Target, a chorismate mutase domain-containing protein from Boletales: MFSAHYLFATLHLWIAVARGSSTSDSCYYIPLPDLPVSKDNRTVPWGEPTIKYSDGTTCCSSLDQIRNELDAIDSQLLQLLSIRAAYVGEATRFKPTESSVNVPSRNQEVNQGAIDGAPAVHLPQVVAKMVFESIVNSSILFEECIFNAYDYDMDLCSD

Starting design, an 84-residue minibinder: GETEAQKEARKASITASLATGMQQAKERFAALIARLQRKIAKTEGESGDQAKIAKLQKRIADNTGDHQKDIVDYEKLIQATLNE

Folding the sequences together gives this model.
């Protein structure tokens, strides 16, 4: 009853269309470009807004407005990570040993898939790499905990 | 395209991440083996239940086999990245 409402209630039809320069596009690929450090402080806001909504209006005019949008996005990320963790936990039921929860070839496949797929969704590859490495590495710890909790509950309760 | 310098930087980053993962796997495995060995010692000192000891020894052997597969897999991934 509770979970479906959260998904639909937070969905906005925001379509962001970035109009960045060709120079800023290089920041979306790894390795990051070796650019000289800026020589001056800037008057804010600098540059032009890059986000357009589907109704043709632009974002954003303040840090507060940006942070509100990020808060909504982060809530959705938590929900997706919760679903992912549930399937990761389920996967442990098909693994015979504590050591088998770690599958290096699958982990590399997931990480490289995120990096390779990032440009198609206009995600910086450095973000894809670091975030998915963290997701995979933390998932190993979670799987080991799930595996050990089952085994030790059966043993410790009998003692 | 990717330059040769960019390619070498990417390969170095991937191999460093794989090496870190391999070291962490070794540490987790050592901790697991130590726990199982303590359980064997406790069983020997209390009941001496040979069936329980044999099951714990099998867990060590099976986990060691799977850990060795993981190490080989890490080494293959590192080598494949270097040969790219």
């Amino acid at each position: 009853m509770f979970s479906a409402h959260y998904l639909f209630a937070t969905l906005h039809l925001w379509i962001a269309v970035a109009r960045g320069s060709s120079t800023s596009d290089s920041c979306y690929y790894i390795p990051l470009p070796d650019l000289p450090v800026s020589k001056d402080n800037r008057t804010v806001p600098w540059g032009e807004p890059t986000i357009k909504y589907s109704d043709g209006t632009t974002c954003c005019s303040s840090l507060d407005q940006i942070r509100n949008e990020l808060d909504a996005i982060d809530s959705q990320l938590l929900q997706l990570l919760s679903i992912r963790a549930a399937y990761v936990g389920e996967a442990t039921r098909f693994k015979p040993t504590e050591s088998s929860v770690n599958v290096p070839s699958r982990n590399q496949e997931v990480n490289q898939g995120a990096i390779d797929g990032a440009p198609a969704v206009h995600l910086p590859q450095v973000v894809a790499k670091m975030v998915f490495e963290s997701i995979v590495n933390s998932s190993i710890l979670f799987e080991e905990c799930i595996f050990n909790a089952y085994d030790y509950d059966m043993d410790l309760c009998s003692d | 395209g990717e330059t040769e310098a960019q390619k070498e930087a990417r390969k170095a980053s991937i191999t460093a991440s794989l090496a870190t993962g391999m070291q962490q796997a070794k540490e987790r495995f050592a901790a697991l083996i130590a726990r199982l060995q303590r359980k064997i010692a406790k069983t020997e000192g209390e009941s001496g239940d040979q069936a329980k000891i044999a099951k714990l020894q099998k867990r060590i052997a099976d986990n060691t086999g799977d850990h060795q597969k993981d190490i080989v897999d890490y080494e293959k991934l590192i080598q494949a990245t270097l040969n790219e």

The site combines helical and loop residues of the target. Binder helix 1 runs past target P31, K129, E133 and E144, while helix 2 lies along the polar stretch from target T97 to Q108. Basic side chains from both helices reach the target's acidic tail, D151 to D159. All structures and binding outcomes here come from computer prediction, and none is measured.

L32Y+K55R is expected to weaken binding greatly. In the starting design, binder L32 rests against target E98, and binder K55 has no lasting contact. The mutant cannot be placed reliably on the target. Tyrosine adds bulk and arginine keeps the charge, but the contacts do not explain so large a loss.

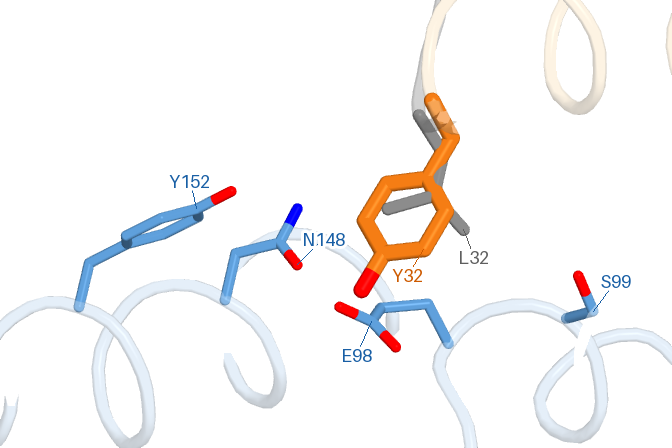
L32Y, overlaid on the earlier design's pose near target E98, S99, N148 and Y152, with the old side chain gray, the new one orange and target residues blue. Only one of the repeated predictions is pictured each time, with dashes for its possible hydrogen bonds; the discussion ignores those that don't recur across predictions.

Compared with the starting design, R10K+K55R+N63D shows about the same predicted affinity. Binder K10 picks up a contact with target I30, while R55 stays free. Binder D63, like the asparagine, lies against target T97 and hydrogen-bonds to S99 and the E98–S99 backbone, although its own backbone no longer bonds to S99. The salt bridge from binder K39 to target D155 also goes. The edits are not kept.

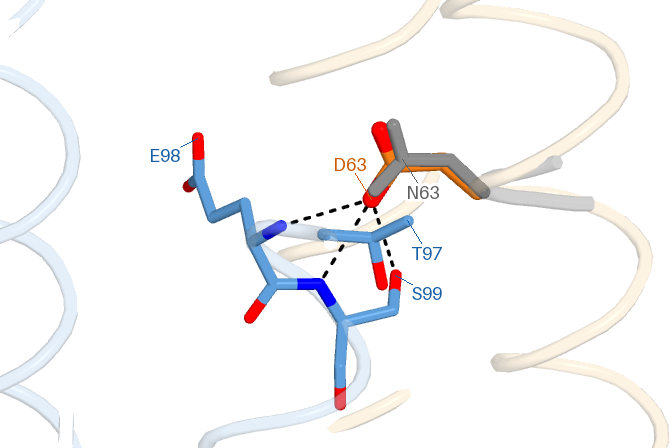
N63D with target T97, E98 and S99.

For R28A+K52A, the computed change in binding is a decrease. Binder R28 lies against target E144 and pairs with its charge, and binder K52 pairs with target D159. Alanine can make neither salt bridge, and the mutant has no dependable pose. Either loss could be responsible.

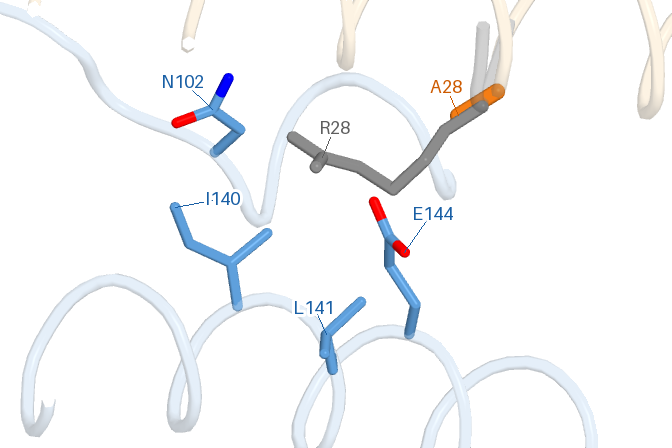
R28A with target N102, I140, L141 and E144.

With K55R+N63D on the binder, predicted affinity roughly matches the starting design. Binder R55 again finds no stable partner, and D63 holds the same contacts with target T97, E98 and S99 as before. The position seems to accept either an amide or a carboxylate, but the starting design stays.

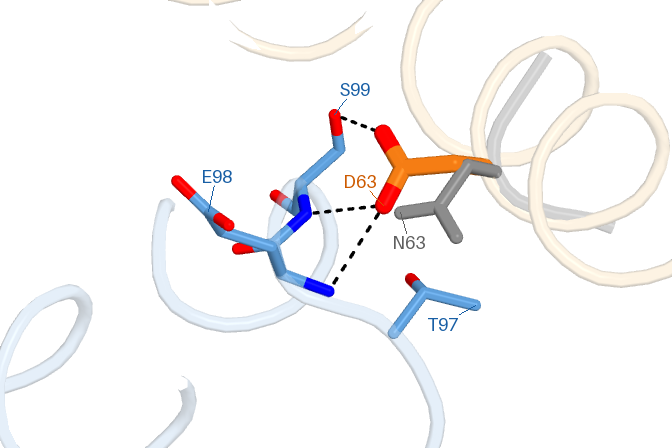
N63D beside target T97, E98 and S99.

A25S+K39M+Y74H likely makes a much looser binder. Binder A25 only grazes target N102, K39 pairs with target D155, and Y74 hydrogen-bonds to N102 while resting on P104. Methionine removes the charge, and histidine has less reach than tyrosine. Both are plausible costs, though the mutant's placement is too uncertain to tell.

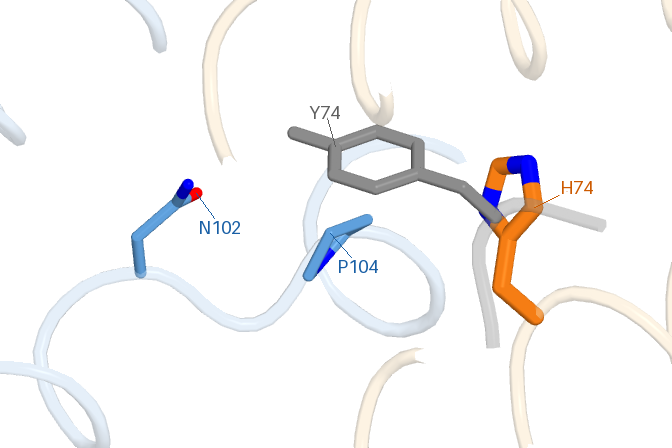
Y74H with target N102 and P104.

Within the binder, F29H+D62N+L77V sharply decreases predicted affinity. Binder F29 and D62 are marginal, brushing target S99 and T97 respectively, whereas L77 sits against target P104, S105 and Q108. No reliable pose emerges. Valine is shorter and less suited to a helix than leucine, which makes L77V the natural suspect.

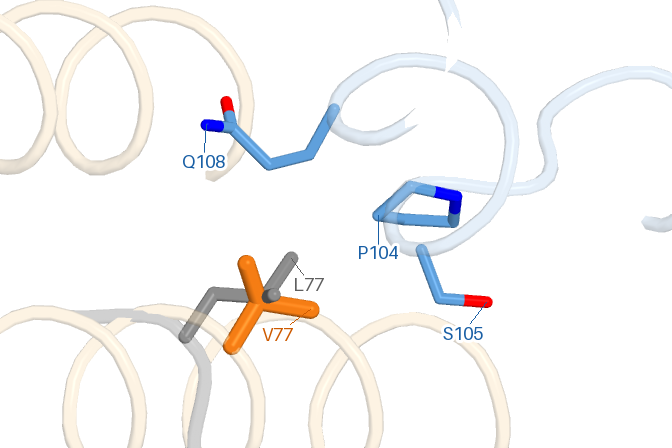
L77V with target P104, S105 and Q108.

R28L+D70K is expected to weaken binding severely. Leucine cannot replace the salt bridge from binder R28 to target E144. At binder position 70, a short acid lying against target P104 becomes a long base, which may fit poorly there. With no trustworthy pose, the effects cannot be separated.

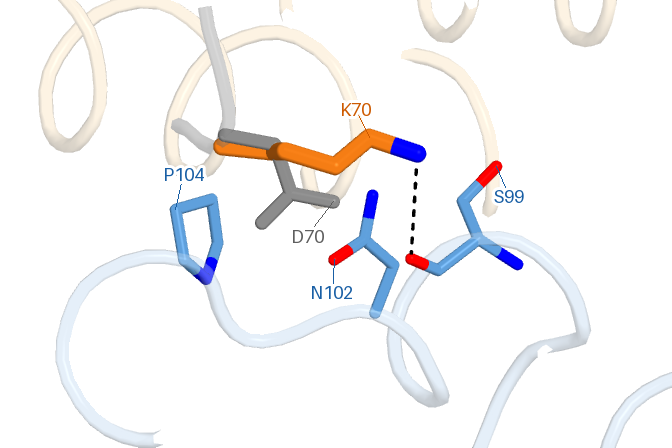
D70K with target S99, N102 and P104.

Against the starting design, F29Y+K52R+Y74F shows a predicted loss of affinity. The edits are chemically mild: binder position 29 gains a hydroxyl near target S99, and position 52 keeps the charge that pairs with target D159. However, F74 lacks the hydroxyl that tyrosine can offer to target N102. That may matter, although the mutant's pose is unresolved.

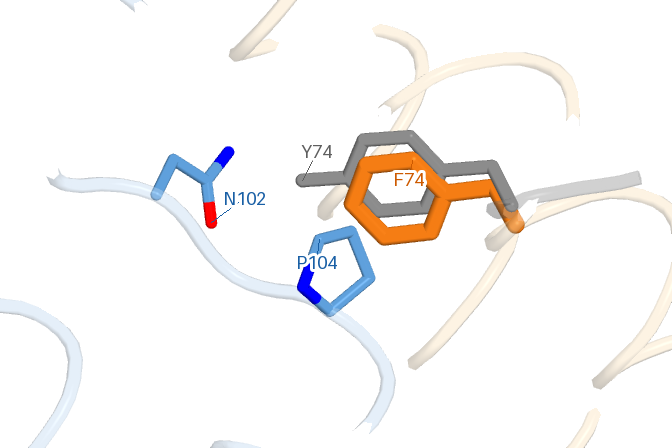
Y74F with target N102 and P104.

For Q6E+R28L+K39Y, the computed result is a large drop in binding. Binder Q6, which touches target P31, becomes acidic, and the charges that pair with target E144 and D155 disappear. The mutant has no clear placement. Making the binder more negative probably suits this acidic site poorly.

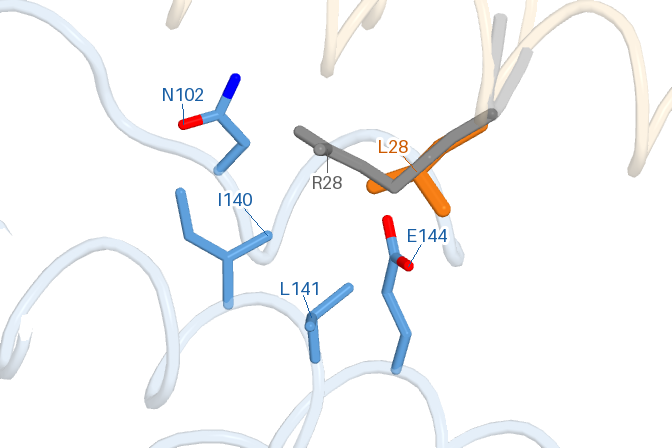
R28L, overlaid on the earlier design's pose, with target N102, I140, L141 and E144.

With I14T+L32Y+N63D, predicted affinity increases over the starting design. Binder T14 still skims target Q108 but no longer Q112. Y32 rests on target E98 as leucine does, and D63 repeats its contacts with T97, E98 and S99. These small shifts do not explain the gain, and no edit can be credited alone. Y32 is evidently tolerated here, despite the result for L32Y+K55R. This mutant becomes the best design so far, and all three edits carry forward.

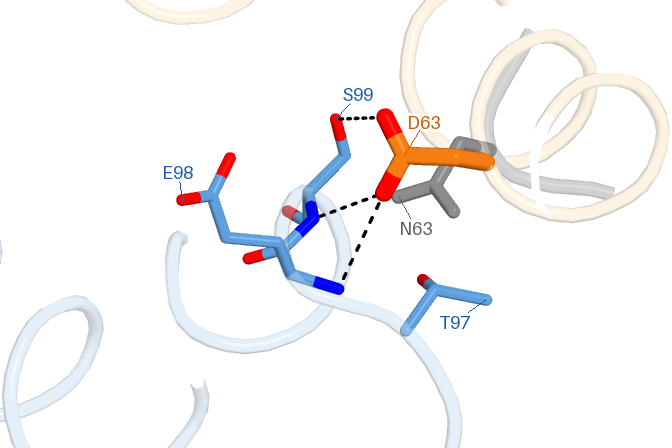
N63D against target T97, E98 and S99.

Y32K+R35L+L77E likely binds far more loosely than the best design so far. Binder position 32 loses its ring beside target E98, and position 35, just within reach of target N148, loses its charge. Glutamate replaces the leucine lying against target P104, S105 and Q108. No dependable pose is found, and placing a charge on that packing surface is one plausible cause.

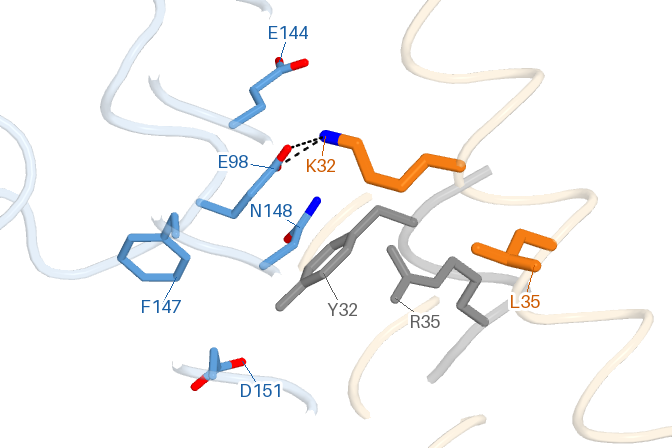
Y32K+R35L with target E98, E144, F147, N148 and D151.

L18A+F29Y+Y32F decreases the binder's predicted affinity. Binder A18 loses the leucine's faint contact with target Q108, and Y29 remains marginal at S99. F32 touches target F147 as well as E98, and binder R35 gains a hydrogen bond to N148, but binder S17 loses its bond to E133. The new contacts may not make up for a looser hold further back along helix 1.

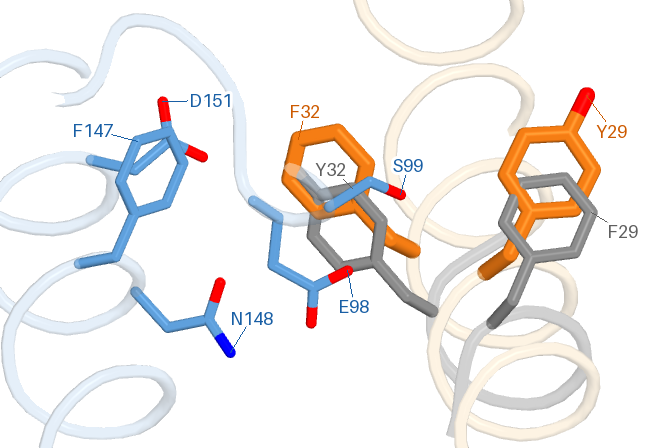
Y32F+F29Y with target E98, S99, F147, N148 and D151.

K39L+L77V is expected to weaken binding considerably. It removes the salt bridge from binder K39 to target D155 and shortens the side chain facing target P104, S105 and Q108. The mutant cannot be positioned with confidence. Both positions also feature in earlier losses, so either could account for this one.

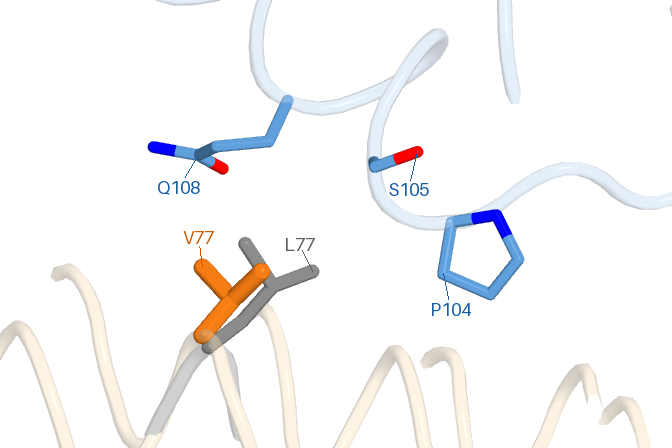
L77V, overlaid on the earlier design's pose, with target P104, S105 and Q108.

Compared with the best design so far, S13Y+R28H shows a large predicted loss of affinity. Binder S13 hydrogen-bonds to target K129, where a tyrosine may be too bulky. Histidine is shorter than arginine and mostly neutral, so it is a poor partner for target E144. The pose is again uncertain.

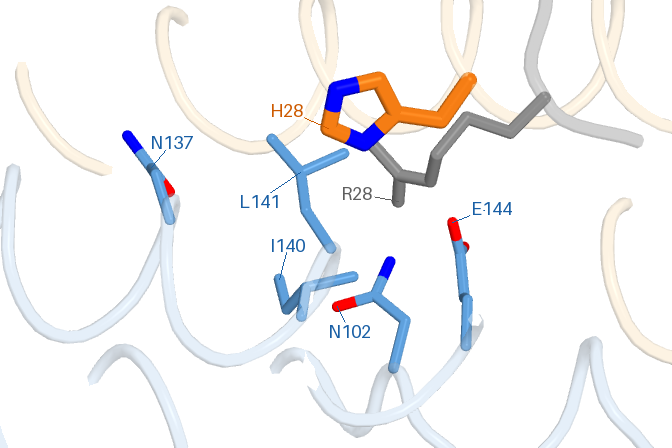
R28H with target N102, N137, I140, L141 and E144.

For K55R+D70N, the computed change in binding is an increase. Binder R55 has no persistent contact. N70 keeps the packing against target P104 and adds hydrogen bonds to the backbone of S99 and N102. An amide can donate to backbone carbonyls, which a carboxylate cannot, so D70N is the likelier source of the gain, though it is not tested alone. Both edits carry forward.

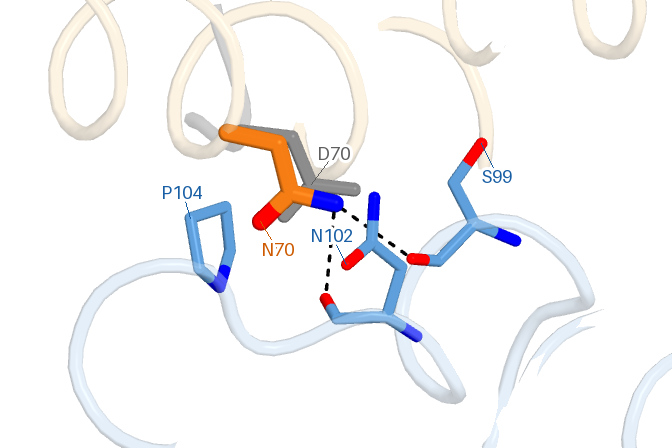
D70N with target S99, N102 and P104.

With R10K+F29H+R59K, predicted affinity increases over the best design so far. Binder K10 gains packing against target I30, and H29 brushes S99 as phenylalanine does. K59 gives up the arginine's salt bridge to target D151 and only grazes L156, while binder D66 now packs against T97. The added packing may help, but the K10 contact also appears in an earlier mutant with no gain, so the cause is unclear. All three edits are kept.

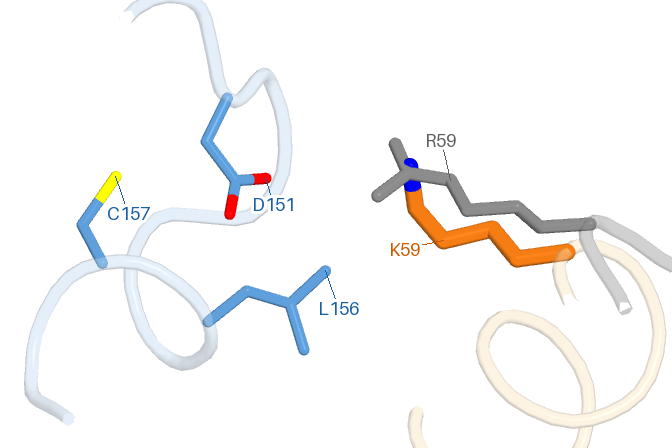
R59K with target D151, L156 and C157.

The overall best design is R10K+I14T+F29H+L32Y+K55R+R59K+N63D+D70N. It has a confidently modelled interface and is predicted to bind far better than the start.

Final sequence: GETEAQKEAKKASTTASLATGMQQAKERHAAYIARLQRKIAKTEGESGDQAKIARLQKKIADDTGDHQKNIVDYEKLIQATLNE

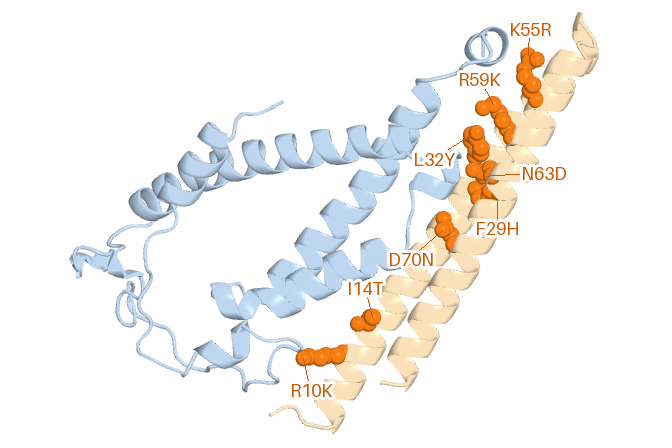
The final complex, with the target pale blue, the binder pale orange and side chains that differ from the start as orange spheres.

For this target, the predictions favor short polar side chains on helix 2, facing target T97 to N102. Binder D66 bonds to T97, asparagine or aspartate at 63 bonds to S99 and the E98–S99 backbone, and N70 reaches the backbone of S99 and N102. Beside them, binder N70, D73, Y74 and L77 cover target P104. Tyrosine at 74, which also bonds to N102, and leucine at 77 are the preferred choices.

On helix 1, the predictions favor R28 opposite target E144, and small hydroxyl side chains at 13 and 17 for target K129 and E133. Binder Q6, A9 and K10 cover target I30 and P31, and Y32 rests on E98. The acidic tail seems to suit basic residues, with some freedom in the pairing: in the final design, binder K39 pairs with target D159 and R55 with D153, while K52 lies against D155 and L56 against L156. Binder D49 and D63 sit near like charges, target D155 and E98, so more acid there looks unpromising.

The edits to avoid are those that remove the charge at binder 28 or 39, replace Y74, or shorten or charge L77. Every mutant containing one is predicted to bind worse, although each also carries other edits, so the evidence against any single one is indirect.